# Substitutions in a nanobody against tRNA pseudouridine synthase A

The target, tRNA pseudouridine synthase A from Parvibaculum lavamentivorans: MPRYKLTIEYDGSPFVGWQAQTNGRSVQQVLEEGIKGFCGQELKIFGAGRTDAGVHALGQVAHVDFETPVAPDTLRDAVNAHMRPHPVAIVEAEEVPDSFEARFSAVKRHYMYRIVNRRAPLTLDRGQAWLVHKTLDADAMHDAAQALVGNHDFTTFRSVQCQAKSPVKTVDEISVSRYADEIEIVCRARSFLHNQVRSFVGTLKMVGDGSWTRRKVEKALAAKDRAACGPVAPPDGLYLLQVDYE

The starting binder, a 123-residue nanobody: EVQLLESGGGEVQPGGSLRLSCAASGFTFDVSFMSWYRQAPGKQREWVSVITNNGRTRYAESVKGRFTISRDNAKNTLYLQMSSLRAEDTAVYYCAKNRLGATGPDGSGVHYWGQGTLVTVKP

The predicted pose of the binder on its target:
């Protein structure tokens, strides 16, 4: 059966997340319905990462097996037509070997978090960034973020609902950059725990507003206790940017 | 400190080719949307092209088919390959780092501007 790698963009605002659920519309459901509209079959798709309710993506990856070959551009265009008006799009489709697996073949995931740091309310960016009124020190946030880079037990920074067998992860990079009233936070790792990136951002925001020091971030990490984490950042600002494969 | 340093500008005959480069530093280049703009003498700055973090491109109608935007993430460098150059392409060309998701033609989505490099197409 020919296998296709799909690169997928979505506005997560109207969805209960990536994963199909009984309590609302998911991104996976919209994609599977679009595929059924194109080919008449109920084909399952398998994503590289589950994004929570309200979280966005520019480069989510999934794979799907068709019974017969389809031109990749035809697949992309036809499925996109069947998904309107939902804010979900296949931006690229590519035929791949059947050894390709969207989740388990992935070697790195890249997230970005957007903060708009100003007093004025969001207008064009509503649901697309986290508005923070208090002035943030992005350099202090970047410095403190370095305490979270590397191999650690991240129990403090995972949700209580996290199903991972181990809280130990290796975070390859966290960087914080400011551009006038916008702050971008990039996080890279092979994989992340549930809520890990949003927990990082919420904690780093406390550093940025002067409430926390780098030392307090270090103590929170060492505590291995969810109660020691700063507040979880809203999903509004989080984007799954891309997923790398060998 | 963010830097965008353009190079490769110069004088060229009509129908000629140039390759512009933009060396980027001080930000996470490979996850950023990058663009080229240009400003002809006495004119407003206009959008030329954008490339997304994953390599998707858009072009202004006036340059489509003649210009190619590309990036080398290992070298933190943005390129603009220009061919079939015309007198109307004479301008200062600017490298720009965009806000995430900004692919539109106006400059409102630009986080940071380069210094510019002059391209002159002789009559």
């Amino acid at each position: 059966m020919p296998r296709y790698k799909l690169t997928i963009e979505y506005d997560g605002s109207p969805f209960v997340g990536w994963q199909a659920q009984t309590n609302g519309r998911s991104v996976q459901q919209v994609l599977e319905e679009g595929i059924k509209g194109f080919c008449g079959q109920e084909l399952k798709i398998f994503g590289a990462g589950r994004t929570d309710a309200g979280v966005h993506a520019l480069g989510q990856v999934a794979h799907v097996d068709f019974e017969t070959p389809v031109a990749p551009d035809t697949l992309r265009d036809a499925v996109n037509a069947h998904m309107r008006p939902h804010p979900v799009a296949i931006v690229e489709a590519e035929e791949v070997p059947d050894s390709f697996e969207a989740r388990f073949s992935a070697v790195k995931r890249h997230y970005m978090y957007r903060i708009v740091n100003r007093r004025a309310p969001l207008t064009l960016d509503r649901g697309q960034a986290w508005l923070v009124h208090k002035t943030l020190d992005a350099d202090a946030m970047h410095d403190a973020a370095q305490a979270l880079v590397g191999n650690h037990d991240f129990t403090t920074f995972r949700s209580v609902q996290c199903q991972a067998k181990s809280p130990v992860k290796t975070v390859d990079e966290i960087s914080v950059s400011r551009y006038a009233d916008e702050i971008e936070i990039v996080c890279r790792a092979r994989s992340f725990l549930h809520n890990q990136v949003r927990s990082f951002v919420g904690t780093l925001k406390m550093v940025g507003d002067g409430s926390w020091t780098r030392r307090k971030v270090e103590k929170a990490l060492a505590a291995k206790d969810r109660a020691a984490c700063g507040p979880v950042a809203p999903p509004d600002g989080l984007y799954l940017l891309q997923v790398d494969y060998e | 400190e963010v830097q965008l340093l353009e190079s490769g500008g110069g004088e060229v005959q009509p129908g000629g080719s140039l390759r512009l480069s933009c060396a980027a530093s001080g930000f996470t280049f490979d996850v950023s949307f990058m663009s080229w703009y240009r400003q002809a003498p006495g004119k407003q700055r206009e959008w030329v092209s954008v490339i997304t973090n994953n390599g998707r491109t858009r072009y202004a109608e006036s340059v489509k088919g003649r210009f190619t935007i590309s990036r080398d993430n290992a070298k933190n460098t943005l390129y603009l390959q220009m061919s079939s150059l015309r007198a109307e392409d004479t301008a200062v060309y600017y490298c720009a780092k965009n806000r995430l998701g900004a692919t539109g033609p106006d400059g409102s989505g630009v986080h940071y501007w380069g210094q510019g490099t002059l391209v002159t197409v002789k009559p």

The site lies mostly on target strands. It offers hydrophobic side chains (M112, V186, Y239, L241 and the loop residue L58) alongside charged ones (R114, E182, E184 and R188), and all three binder loops, CDR1 to CDR3, reach it. Numbering runs sequentially along each chain and follows no antibody scheme.

All complexes here are computer models, and all outcomes are predictions rather than measurements.

## Design 1: V to T at position 31

Is V to T at position 31 likely to strengthen binding?

Result: No, it probably weakens it greatly.

In CDR1, V31 rests against target L241. Threonine is similar in size but trades a methyl group for a hydroxyl, and the binder no longer settles into a reliable pose. A polar group may be costly to bury against this leucine.

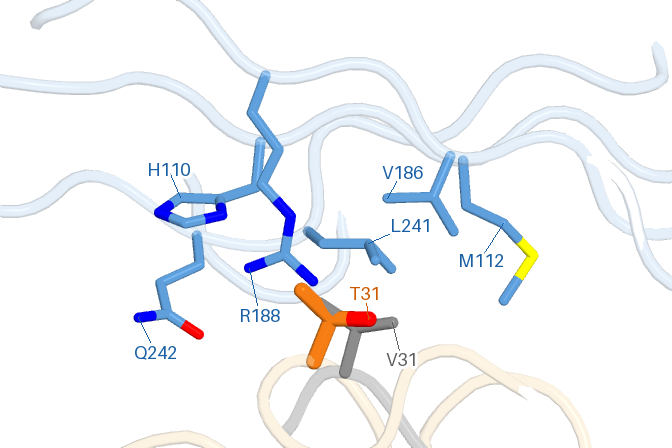
V to T at position 31, with the old side chain gray, the new one orange, and target residues including V186 and L241 blue. The close-ups each come from a single predicted structure, whose polar contacts are dashed; only those that persist from model to model count as bonds in the text.

## Design 2: N to D at position 53

Does predicted binding go up, go down or stay flat after N to D at position 53?

Result: Down, by a wide margin.

N53 in CDR2 hydrogen-bonds to target Q242. Aspartate keeps the shape but adds a negative charge and lacks the amide's hydrogen-bond donor. Either difference could matter, and the modeled complex is too uncertain to say which.

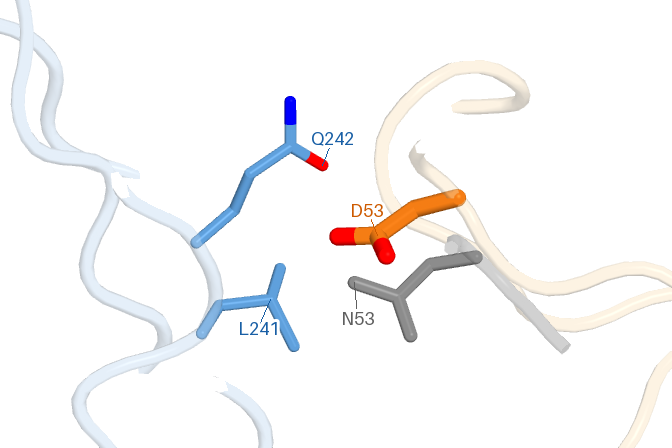
N to D at position 53, beside target L241 and Q242.

## Design 3: T to I at position 28, L to V at position 100

Would T to I at position 28 with L to V at position 100 make the binder better?

Result: Probably not; it looks far worse.

T28 in CDR1 hydrogen-bonds to target S175 and touches V186, while L100 in CDR3 nestles among target L58, M112, R114, Y239 and L241. Isoleucine lacks the hydroxyl, and valine may be too short to fill the leucine's place. No dependable pose emerges, and neither substitution can be blamed alone.

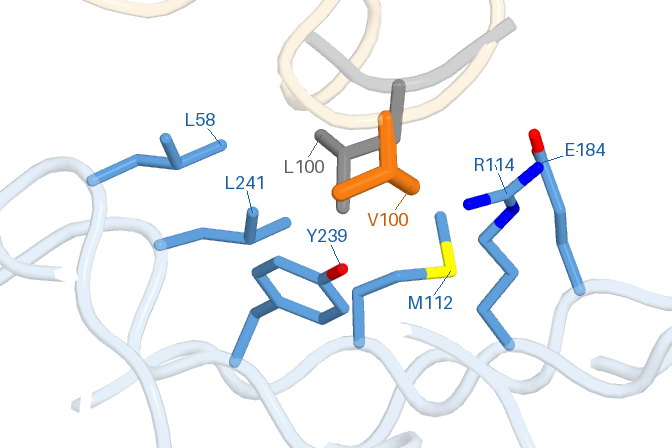
L to V at position 100, with target L58, M112, Y239 and L241.

## Design 4: H to W at position 111

Is a binder with H to W at position 111 at least as good as the best design so far?

Result: No, it is predicted to fall short.

H111 in CDR3 lies against target Y179 and E182 and hydrogen-bonds to the latter. Tryptophan touches target E182 and E184 without that bond. Binder Y112 takes over from K97 against target Y179, and binder F33 and R56 lose their packing on target L58 and V91, respectively. The larger ring seems to unsettle the wider interface.

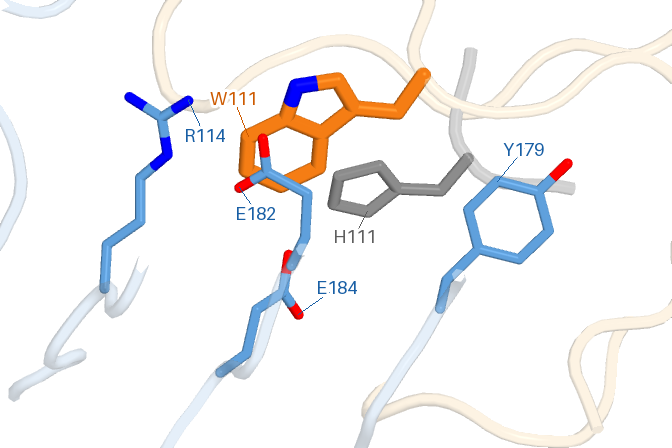
H to W at position 111, near target Y179, E182 and E184.

## Design 5: H to K at position 111

What is the call on H to K at position 111: keep, cut or indifferent?

Result: Cut; predicted binding worsens.

Lysine forms salt bridges with target E182 and E184 but gives up histidine's contact with target Y179. Binder Y112 again replaces K97 against that tyrosine, binder R99 leaves target E182, and binder L100 leaves target L241. Matching charges apparently does not repay the lost packing.

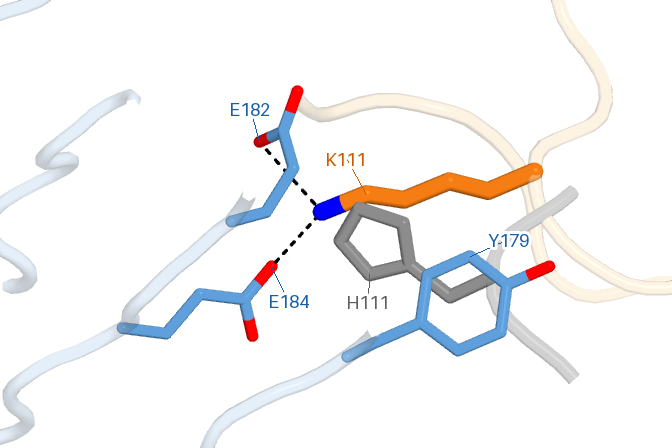
H to K at position 111, with target Y179, E182 and E184.

## Design 6: R to L at position 56

How does R to L at position 56 change binding?

Result: It erodes predicted binding.

R56 in CDR2 leans on target V91 and hydrogen-bonds to its backbone. Leucine preserves the nonpolar contact, but its side chain cannot donate a hydrogen bond, which suggests that the bond is worth having.

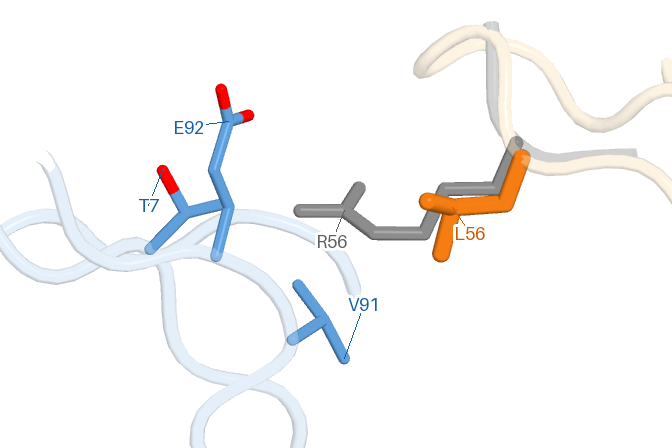
R to L at position 56, near target T7, V91 and E92.

## Design 7: F to L at position 27, V to I at position 31

Are F to L at position 27 and V to I at position 31 likely to strengthen binding?

Result: No, the pair is probably neutral.

In CDR1, L27 settles against target Y179, which phenylalanine only grazes, and I31 reaches target V186 as well as L241. Meanwhile, binder L100 loses contact with target R114, so gains and losses may cancel. The starting sequence remains the best design so far.

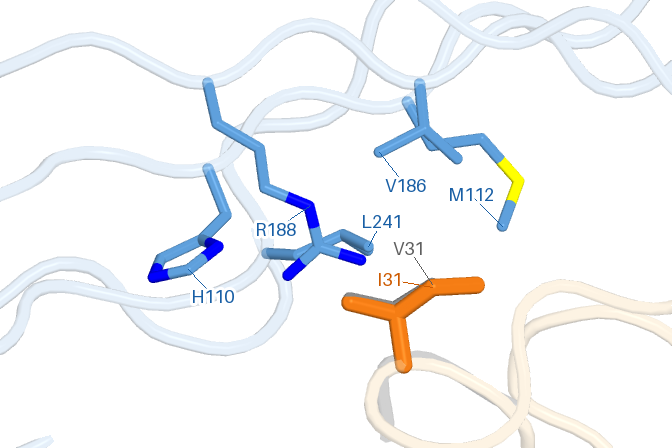
V to I at position 31, with target H110, V186 and L241.

## Design 8: V to D at position 31, L to F at position 100

Up, down or flat: where does predicted binding go with V to D at position 31 and L to F at position 100?

Result: Sharply down.

Binder V31 and L100 both touch target L241, and with both replaced no convincing complex forms. Aspartate would put charge against a hydrophobic surface, and phenylalanine may crowd the space that leucine fits. Their effects cannot be separated here.

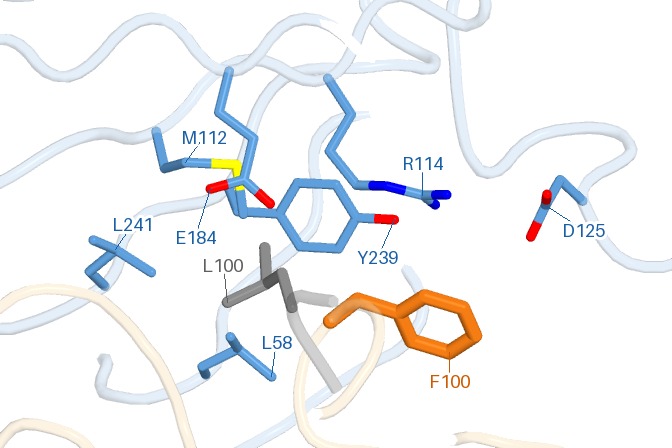
L to F at position 100, among target L58, M112, R114, Y239 and L241.

## Design 9: T to W at position 28, R to W at position 99

Would T to W at position 28 with R to W at position 99 improve the binder?

Result: Probably not; it looks much worse.

R99 in CDR3 lies against target E182 and R114, despite sharing the latter's charge. Tryptophan would remove that repulsion, but also any attraction to the glutamate. At position 28, it would sacrifice the hydrogen bond to target S175. The binder's placement becomes uncertain, perhaps because one or both rings are too bulky.

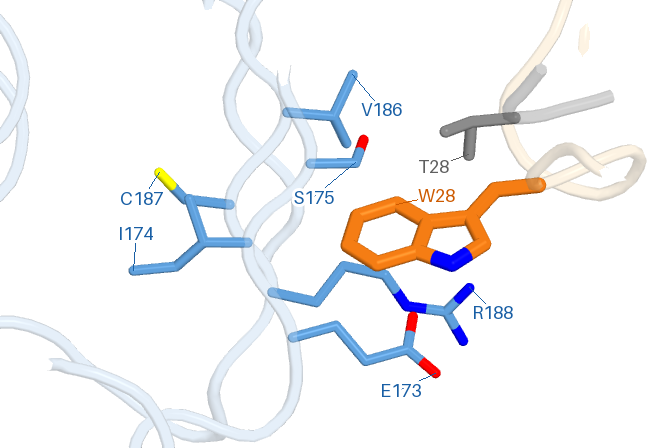
T to W at position 28, near target S175, V186 and R188.

## Design 10: L to G at position 100

Does L to G at position 100 clear the bar set by the best design so far?

Result: No, it is predicted to fall far short.

Glycine removes the side chain that spans target L58, M112, R114, Y239 and L241, and no trustworthy pose remains. Because this substitution comes alone, it is direct evidence that binder L100 may serve as a hydrophobic anchor, although added loop flexibility could also contribute.

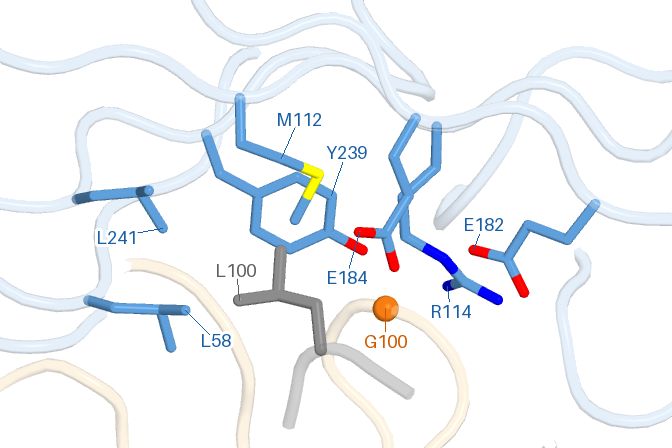
L to G at position 100, with target L58, M112, R114, Y239 and L241.

## Design 11: R to W at position 56

Keep, cut or indifferent: which fits R to W at position 56?

Result: Cut; modeled binding weakens.

Tryptophan makes no lasting contact with the target, losing both the packing on V91 and the bond to its backbone. Binder H111 gains a hydrogen bond to target E184, while binder R99 slips off target E182. As with leucine, a hydrophobic side chain seems unable to replace arginine's long polar reach.

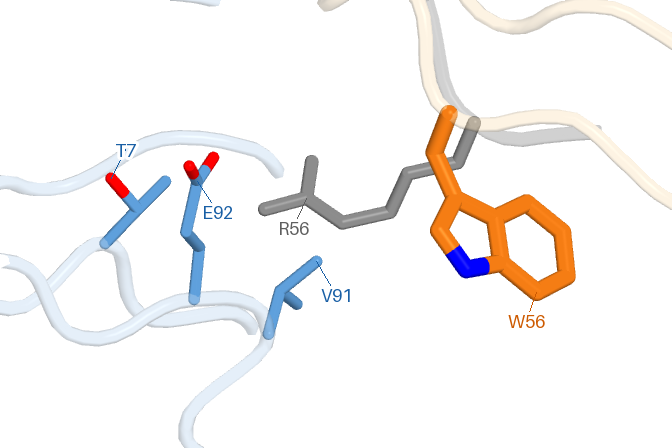
R to W at position 56, beside target T7, V91 and E92.

## Design 12: R to L at position 56, R to Y at position 99

Briefly, what do R to L at position 56 and R to Y at position 99 do to binding?

Result: They severely erode predicted binding.

Leucine at position 56 is already a setback alone, but with tyrosine added the binder has no well-defined pose. This suggests that binder R99, lying against target E182 and R114, is useful despite the nearby like charge.

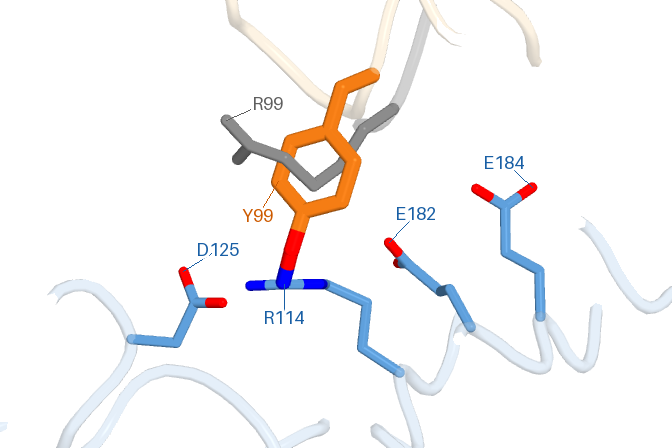
R to Y at position 99, near target R114, E182 and E184.

## Design 13: T to P at position 28

Is T to P at position 28 likely to strengthen binding?

Result: Yes, it is predicted to.

Proline gives up the hydrogen bond to target S175 but stays against V186, and binder V31 gains contact with target H110. That bond is therefore dispensable, at least with proline, whose ring may hold CDR1 in a favorable shape. This becomes the best design so far.

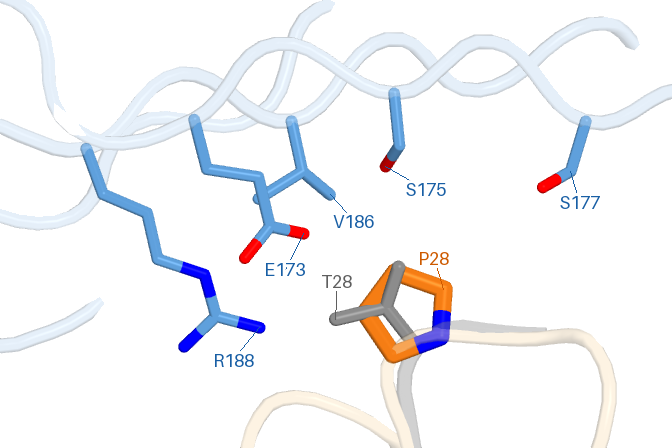
T to P at position 28, with target S175, V186 and R188.

## Design 14: N to L at position 54

With binder P28 in place, is predicted binding up, down or flat after N to L at position 54?

Result: Up.

N54 in CDR2 only brushes target T7, whereas leucine lies against target Q242. Binder H111 also gains a hydrogen bond to target E184. Leucine may help by covering the nonpolar part of the glutamine side chain. The substitution is carried forward.

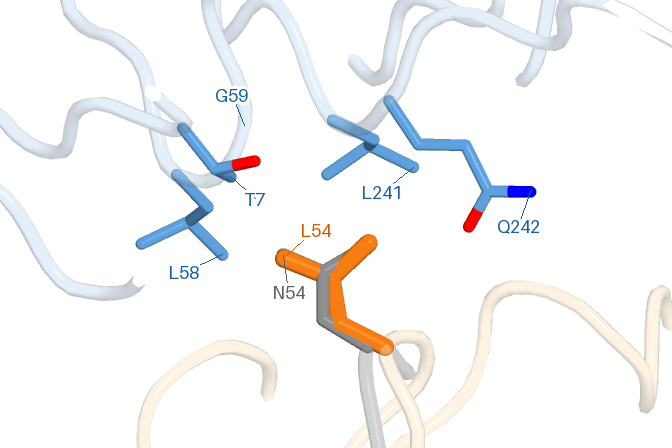
N to L at position 54, near target T7, L58 and Q242.

## Design 15: G to L at position 101, G to E at position 107

Would G to L at position 101 with G to E at position 107 improve on the best design so far?

Result: Probably, yes.

Neither CDR3 glycine holds a contact with the target. Binder L101 now reaches target L58 and Y239, extending the hydrophobic contact beside L100. Binder E107 finds no stable partner, and L54 loses its contact with target Q242. The new leucine is a plausible cause of the gain, but neither substitution is tested alone. Both are kept.

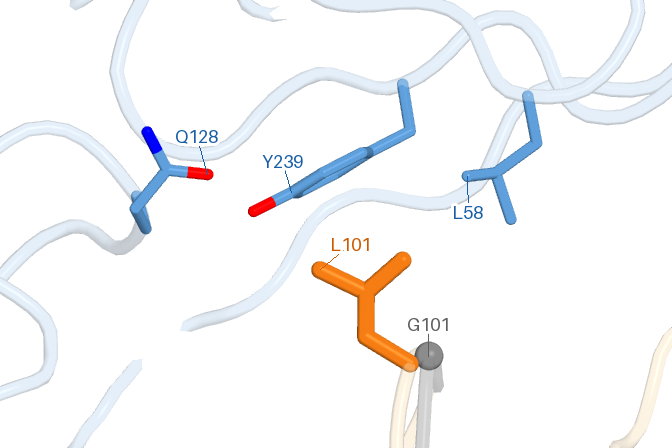
G to L at position 101, with target L58, Q128 and Y239.

## The final design

The best design overall: EVQLLESGGGEVQPGGSLRLSCAASGFPFDVSFMSWYRQAPGKQREWVSVITNLGRTRYAESVKGRFTISRDNAKNTLYLQMSSLRAEDTAVYYCAKNRLLATGPDESGVHYWGQGTLVTVKP

It carries P28, L54, L101 and E107. It is predicted to bind far better than the starting nanobody, and its interface is modeled with confidence.

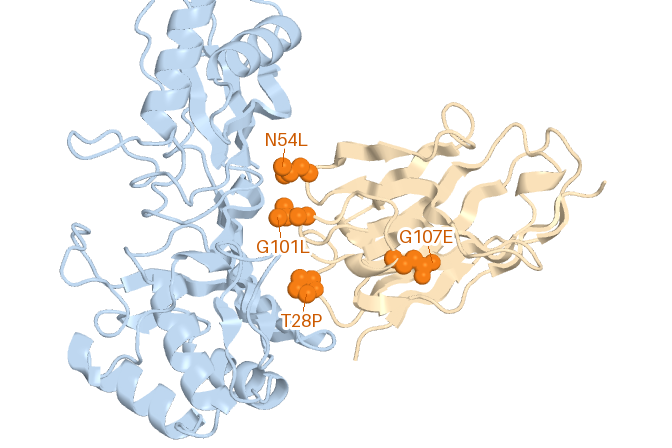
The final complex, with the target pale blue, the binder pale orange, and side chains that differ from the start as orange spheres.

## What this target wants from a binder

The predictions favor aliphatic side chains on the target's hydrophobic surface: leucine at binder position 100, valine or perhaps isoleucine at 31, and proline at 28. They also favor leucine at 101, tested only alongside glutamate at 107, and leucine at 54, although its contact does not persist in the final model.

Around these, they favor keeping specific polar partners: binder N53 with target Q242, binder R56 with the backbone of target V91, and binder H111 and probably R99 with target E182. Salt bridges from binder D30 and K97 to target R188 and E184, respectively, appear in both the starting and final models but are untested.

They disfavor polar side chains at position 31, aspartate at 53, hydrophobic replacements at 56, tryptophan or lysine at 111, and removal of the side chain at 100. Designs with valine or phenylalanine at 100, or an aromatic ring at 99, also fare poorly, though each includes a second substitution.